Mutating a minibinder against an archaeal acyl-CoA thioesterase

The surface covered on this archaeal acyl-CoA thioesterase was mostly beta sheet: an exposed edge strand, the strands beside it and part of a nearby helix. The 74-residue binder laid its fifth strand along that edge and rested its helix on the sheet. All structures and binding effects here came from computation, and none was measured.

Target sequence: MARGFGMAIRVRLSETDALGVVYYGQYFSYFDLARLEMLRKAGITLEFLRRRKLGFVAAKAACRYLSSLKFDDKFTVRVEVARLGNASVEYRHTITKGRKRIAEGEVTDVMVKDVGGAAKIPEDIRKRLLRFG

Starting binder: MLESITIEFDPASNDDEARVRVRFTLDGEPYEVVGTARELPSRPAIVAFRDRSGHLVSIAVNPRAARRLRRIRR

Here is the predicted structure of the unmutated complex.
Amino acid sequence: MARGFGMAIRVRLSETDALGVVYYGQYFSYFDLARLEMLRKAGITLEFLRRRKLGFVAAKAACRYLSSLKFDDKFTVRVEVARLGNASVEYRHTITKGRKRIAEGEVTDVMVKDVGGAAKIPEDIRKRLLRFG
Amino acid sequence: MLESITIEFDPASNDDEARVRVRFTLDGEPYEVVGTARELPSRPAIVAFRDRSGHLVSIAVNPRAARRLRRIRR
Repeated sequence: MARGFGMAIRVRLSETDALGVVYYGQYFSYFDLARLEMLRKAGITLEFLRRRKLGFVAAKAACRYLSSLKFDDKFTVRVEVARLGNASVEYRHTITKGRKRIAEGEVTDVMVKDVGGAAKIPEDIRKRLLRFG
Repeated sequence: MLESITIEFDPASNDDEARVRVRFTLDGEPYEVVGTARELPSRPAIVAFRDRSGHLVSIAVNPRAARRLRRIRR
């Protein structure tokens, strides 16, 4: 069984420099896309969280660049839940083009309340996240 | 493969830039990298460096969210 979630993306021109190479910073946006889509499939939508006065804020992220992507490349970005803390979620990402490894990443989200600091991840949300980890 | 990343802010100036110490484990080995990060009102700080294998690595840190991580004790 494949762990986590994956989605296919095609590099757009606006995501590249003058030579058609994807900006290093753009890779974090690819991680964001995959993570948000995985959360939607888990039923953890922005509306679901807002109704509960909760949210996720990315506290830190890292990306290791193994190769590059160019304009019009088709690639797969994957995400899985690597660790669940009391109020934090650590995600692991990979980006591949066919069999070629492009990048590896990690993102840490913190659950927050509308009015203040960190909030514990409710048990129902925790169970949904565990399905992808 | 990247594993747990701990980021420490070590302010070196009063301007929009601060020194950042990033600790992490990569492939079972510990690393510590010191760099310069811009702490702008609405932007995360980004630090780039090369790992021991020569691969480029970028770390992005949201200062406000990172403070919340420390407050929750994990």

Mutations always refer to the binder, and only improvements were carried forward.

1. Consider L2→K with R68→M. Relative to the running best, still the starting design, predicted affinity was lowered. L2, in the first strand, had touched target A62, and R68, in the helix, had touched target V112. The mutant could not be placed reliably, so its contacts offered no explanation.

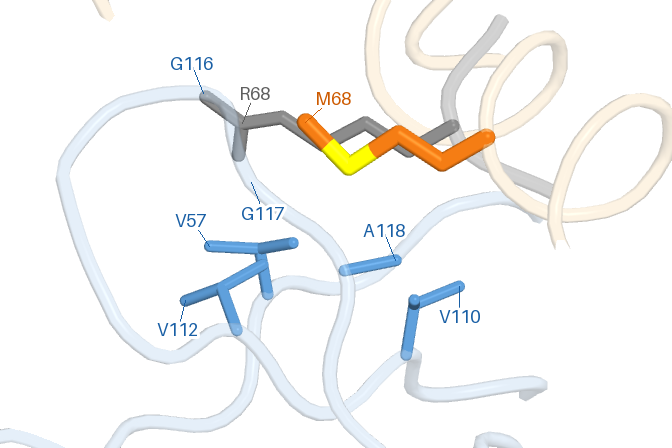
R68→M near target V110, V112 and A118, with the old side chain gray, the new one orange and target residues blue. The close-ups each come from a single predicted structure, whose polar contacts are dashed; the text goes by what most predictions agree on, which may be fewer bonds.

2. One would have expected the E3→R, A66→Y mutant to bind about as tightly as the running best. In the first strand, E3 had grazed target E106, whereas arginine sat near the similarly charged target R92. In the helix, tyrosine reached target K60 where alanine had brushed target A59. Binder S58 also lost its hydrogen bond to target Y65, so gains and losses may have cancelled.

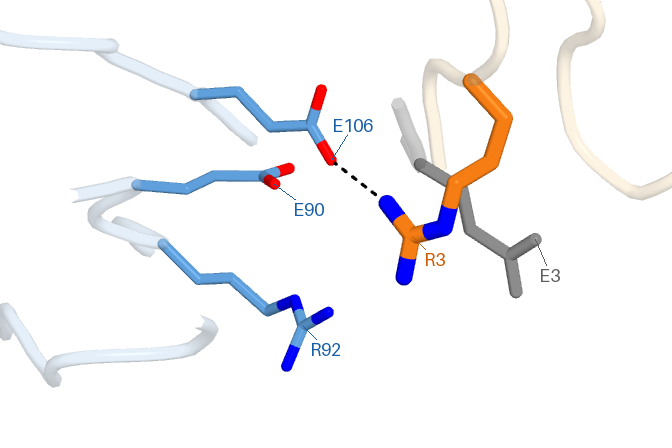
E3→R with target E90, R92 and E106.

3. Should the binder carry I7→G, the prediction ran, its affinity would hold roughly steady. Glycine gave up the isoleucine's contact with target K60, which suggested that this first-strand side chain contributed little.

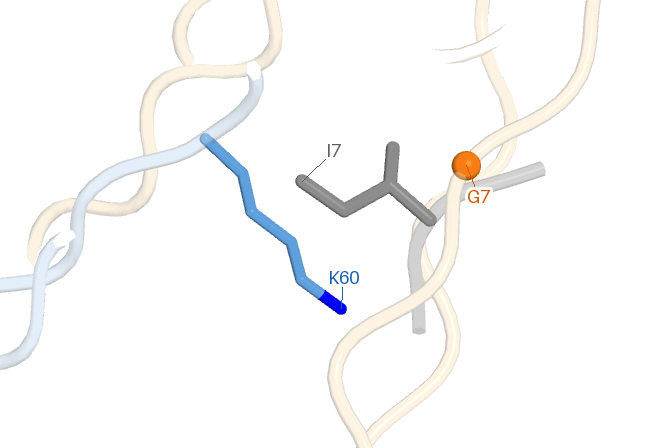
I7→G with target K60.

4. Given L26→F, the model expected improved binding. Leucine, in the second strand, had rested against target R64, while phenylalanine only skimmed target A62, R64 and E106. Elsewhere, binder M1 reached target E90, and binder L2 traded target A62 for packing and a backbone hydrogen bond with target K60. The ring may have helped indirectly by reseating the first strand. This became the running best.

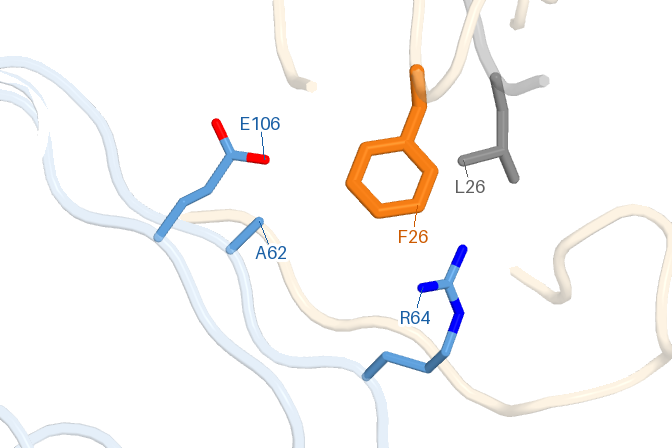
L26→F with target A62, R64 and E106, the old binder overlaid on the new pose.

5. Once F26→Y and V57→I were introduced, the binder became a weaker one in the prediction. Tyrosine pressed more fully against target R64, which binder position 57, in the pairing strand, touched both before and after. Extra bulk may have crowded that arginine, but the contacts singled out neither mutation.

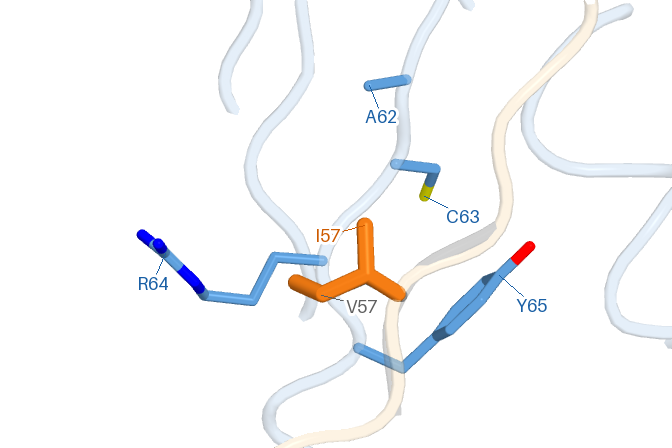
V57→I with target A62, C63, R64 and Y65.

6. Consider S4→I, which raised predicted affinity. Serine had made no lasting target contact, and isoleucine just brushed target K60. Binder E3 gained a salt bridge to that lysine, while binder I5 lost contact with it and binder R68 left target V112. Beta-branched residues favor strands, so isoleucine may have steadied the first strand and positioned E3. The mutation was kept.

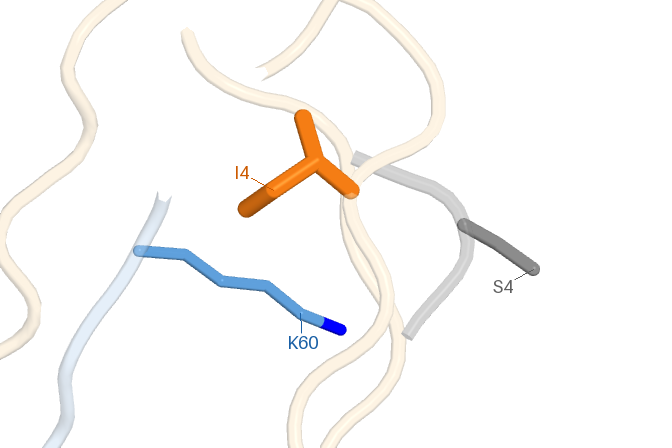
S4→I with target K60.

7. One would have expected the A65→M, R68→T mutant to bind more tightly than the running best. Both positions lay in the helix. A65 had touched target A59, whereas methionine spread across target V57, A59 and V110. R68 had by then been hydrogen-bonded to the backbone of target G116, and threonine merely grazed target V110 and A118. Fuller coverage of this nonpolar patch plausibly outweighed the lost bond, though neither mutation was tested alone. Both were carried forward.

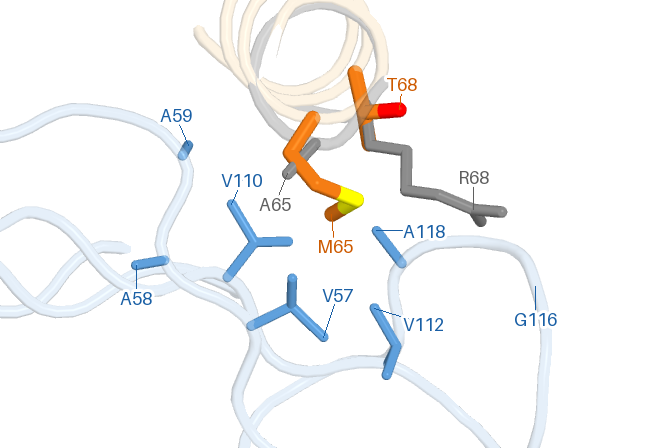
A65→M and R68→T with target V57, A59, V110, G116 and A118.

8. Should the binder carry H55→R and N62→I, its affinity was predicted to fall sharply. These positions flanked the pairing strand: H55 had lain against target R64 and L66, and N62 had made a backbone hydrogen bond with target A59. No trustworthy pose emerged. Repulsion between the new arginine and target R64 was conceivable but unconfirmed.

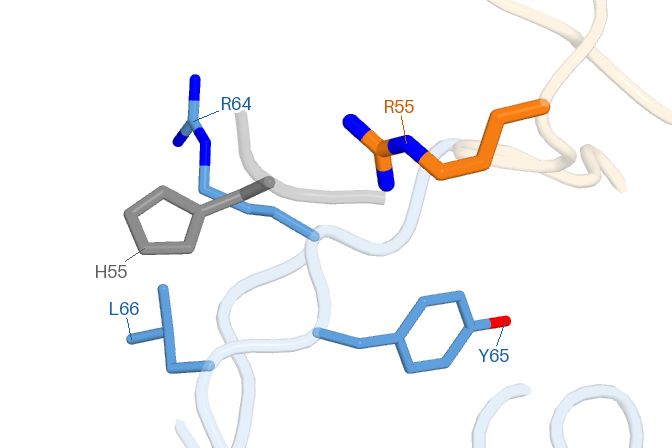
H55→R with target R64, Y65 and L66, the mutant overlaid on the earlier pose.

9. Given N62→S alone, the model expected diminished binding. This loop position lost its packing and backbone hydrogen bond with target A59. Binder R73 lost a salt bridge to target E90, although like-charge pairings also disappeared. A backbone bond needs no particular side chain, so any effect of serine on it was probably indirect.

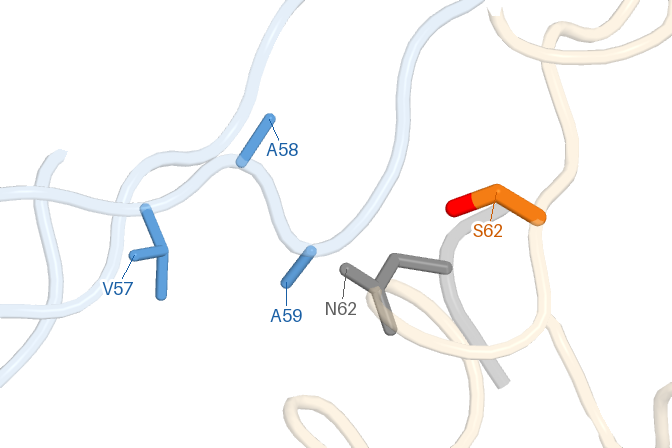
N62→S with target V57, A58 and A59.

10. Once R43→Y was introduced, predicted binding weakened. The loop arginine had held no stable target contact, whereas tyrosine settled against target A58, K60 and A61, and binder A60 gained contact with target F28. These additions did not explain the decline, though a bulky ring beside the paired strands might have strained their fit.

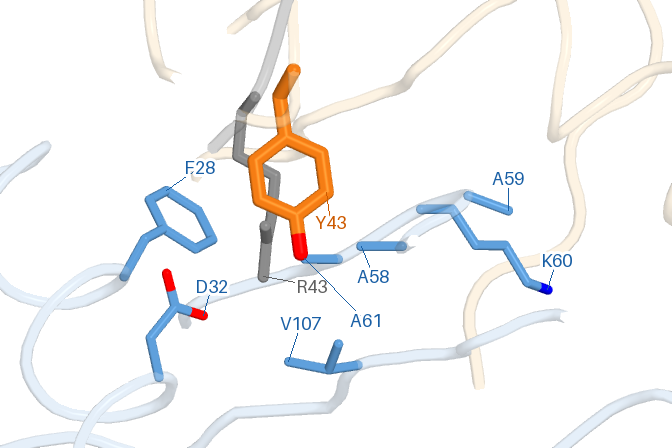
R43→Y with target F28, A58, K60 and A61.

11. Consider I7→L together with N62→S, for which computed affinity was lowered. Position 7 stayed clear of the target before and after, and this time serine preserved both the packing and the backbone bond with target A59. Losing that bond therefore could not account for both serine mutants, and the cause remained unclear.

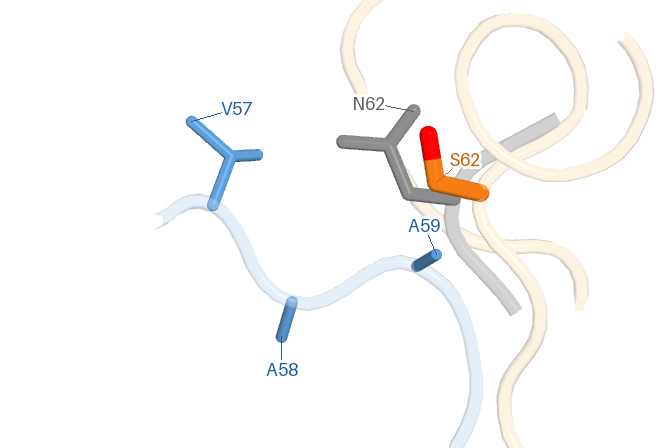
N62→S with target V57, A58 and A59.

12. One would have expected the I59→W, I72→M mutant to bind far more weakly than the running best. In the pairing strand, tryptophan touched target A62 just as isoleucine had. In the helix, position 72 left target A87 and A118 and only skimmed target S88 and V110. Binder E3 lost its salt bridge to target K60, and binder S58 lost contact with target F28. These scattered changes suggested a shifted fit, for which either mutation could have been responsible.

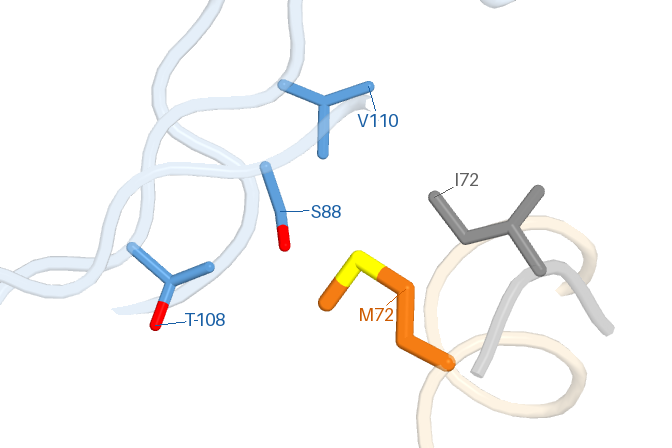
I72→M with target S88, T108 and V110, the old binder overlaid on the new pose.

13. Should the binder carry H55→M and I59→F, its modelled affinity would drop steeply. The original pairing-strand residues had touched target R64 and L66, and target A62, respectively, but the mutant had no dependable placement. As in mutant 12, an aromatic ring at 59 may have been too bulky, although replacing H55 had also accompanied a large loss in mutant 8.

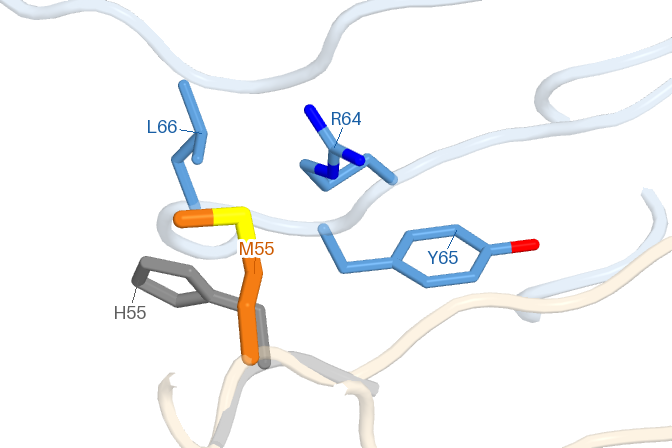
H55→M with target R64, Y65 and L66.

14. Given L40→P and A45→V, the model expected improved binding. Neither position had a persistent target contact before or after, though binder E3 no longer sat near the similarly charged target E90. Proline may have stiffened its loop and valine may have suited the fourth strand, but the contacts said little about the gain. Both mutations joined the running best.

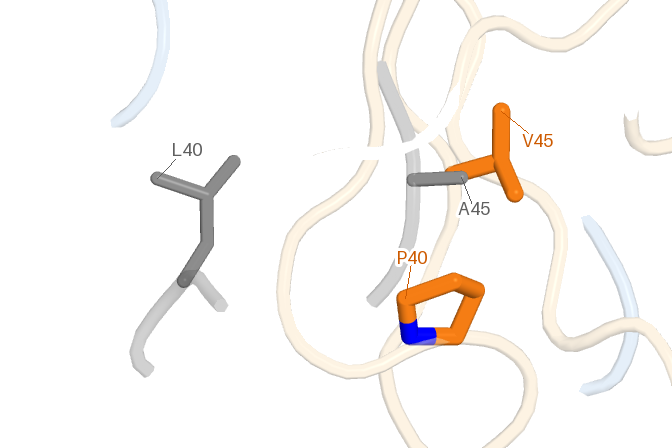
L40→P and A45→V, the old binder overlaid on the new pose, with no target residue near enough to draw.

15. Once D15→P and N62→S were introduced, predicted binding was essentially unchanged. Loop position 15 stayed off the target, and serine retained the contacts with target A59. Either the proline offset a cost of serine, or that cost depended on the surrounding sequence.

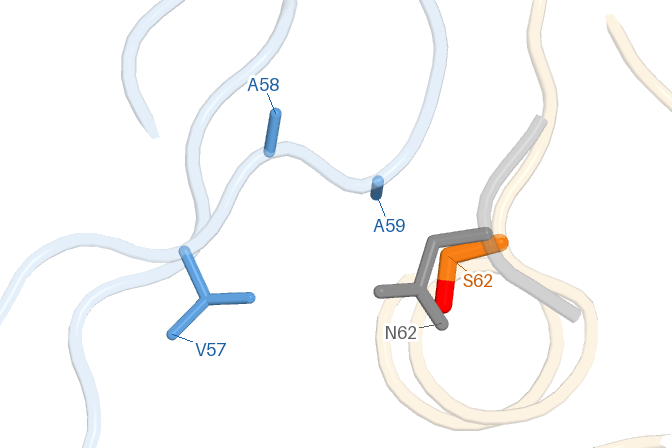
N62→S with target V57, A58 and A59.

16. Consider I7→L with R43→S, which neither raised nor lowered predicted affinity appreciably. Neither position engaged the target in either form. Binder L69 lost contact with target T108 and V110, and binder I72 with target A87, so individual helix contacts appeared to have some slack.

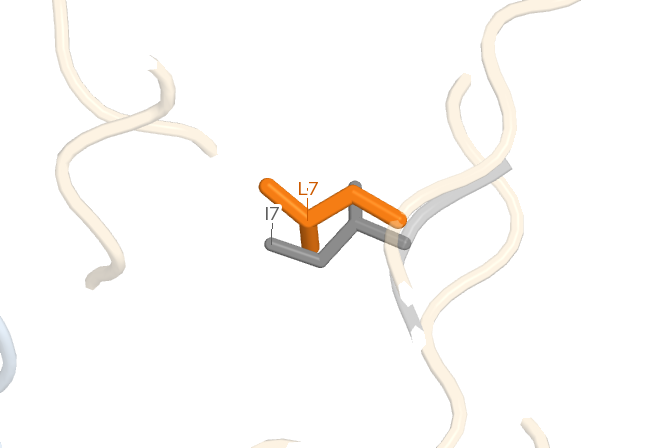
I7→L, with no target residue near enough to draw.

17. One would have expected the S58→L, T68→V mutant to bind about as tightly as the running best. Leucine kept the backbone bond to target C63 and the packing with target F28 and Y65, reaching target Y24 but giving up serine's hydrogen bond to Y65. Valine, like threonine, grazed target V110 and A118, while binder I72 lost A118. Added nonpolar contact may have balanced the losses.

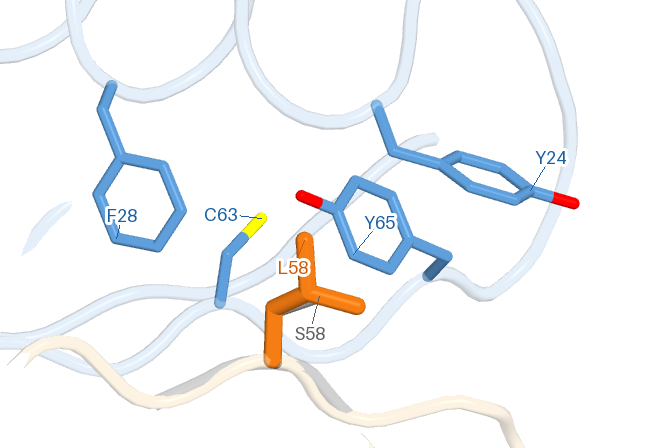
S58→L with target Y24, F28, C63 and Y65.

The overall best was mutant 14, carrying S4→I, L26→F, L40→P, A45→V, A65→M and R68→T. It had a confidently modelled interface and was predicted to bind far better than the starting design.

Final binder: MLEIITIEFDPASNDDEARVRVRFTFDGEPYEVVGTAREPPSRPVIVAFRDRSGHLVSIAVNPRMARTLRRIRR

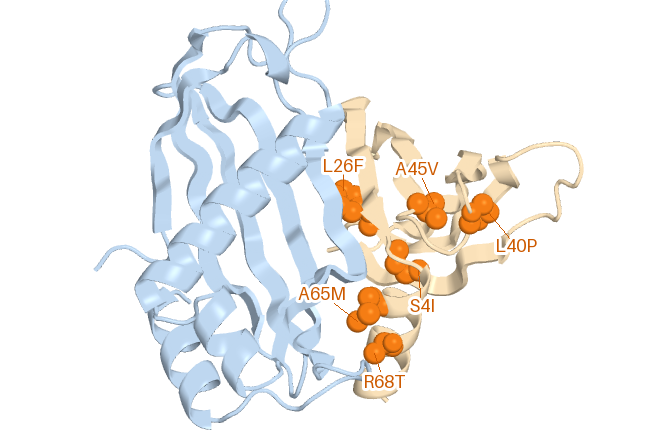
The final complex, with the target pale blue, the binder pale orange and side chains that differ from the start as orange spheres.

For this target, the predictions favored an intact strand pairing, with binder L56, S58, A60 and N62 making backbone bonds to target Y65, C63, A61 and A59. Position 58 accepted serine or leucine beside the target's aromatic residues. Binder H55, I59 and N62 looked safest unchanged, although only N62 was mutated alone.

The favored designs also covered the nonpolar sheet around target V57, A59, V110 and A118 with aliphatic side chains (binder M65, L69 and I72), with a small residue at 68. They met the target's positive charges with acids: binder D27 and D51 at target R64, beside binder F26, and binder E3 at target K60, beside binder I4.

The predictions argued against tyrosine at binder position 43, against the pairs that put aromatics at 59 or replaced H55, and against enlarging 26 and 57 together. Extra contacts alone did not ensure better predicted binding, and some gains came from residues that hardly met the target.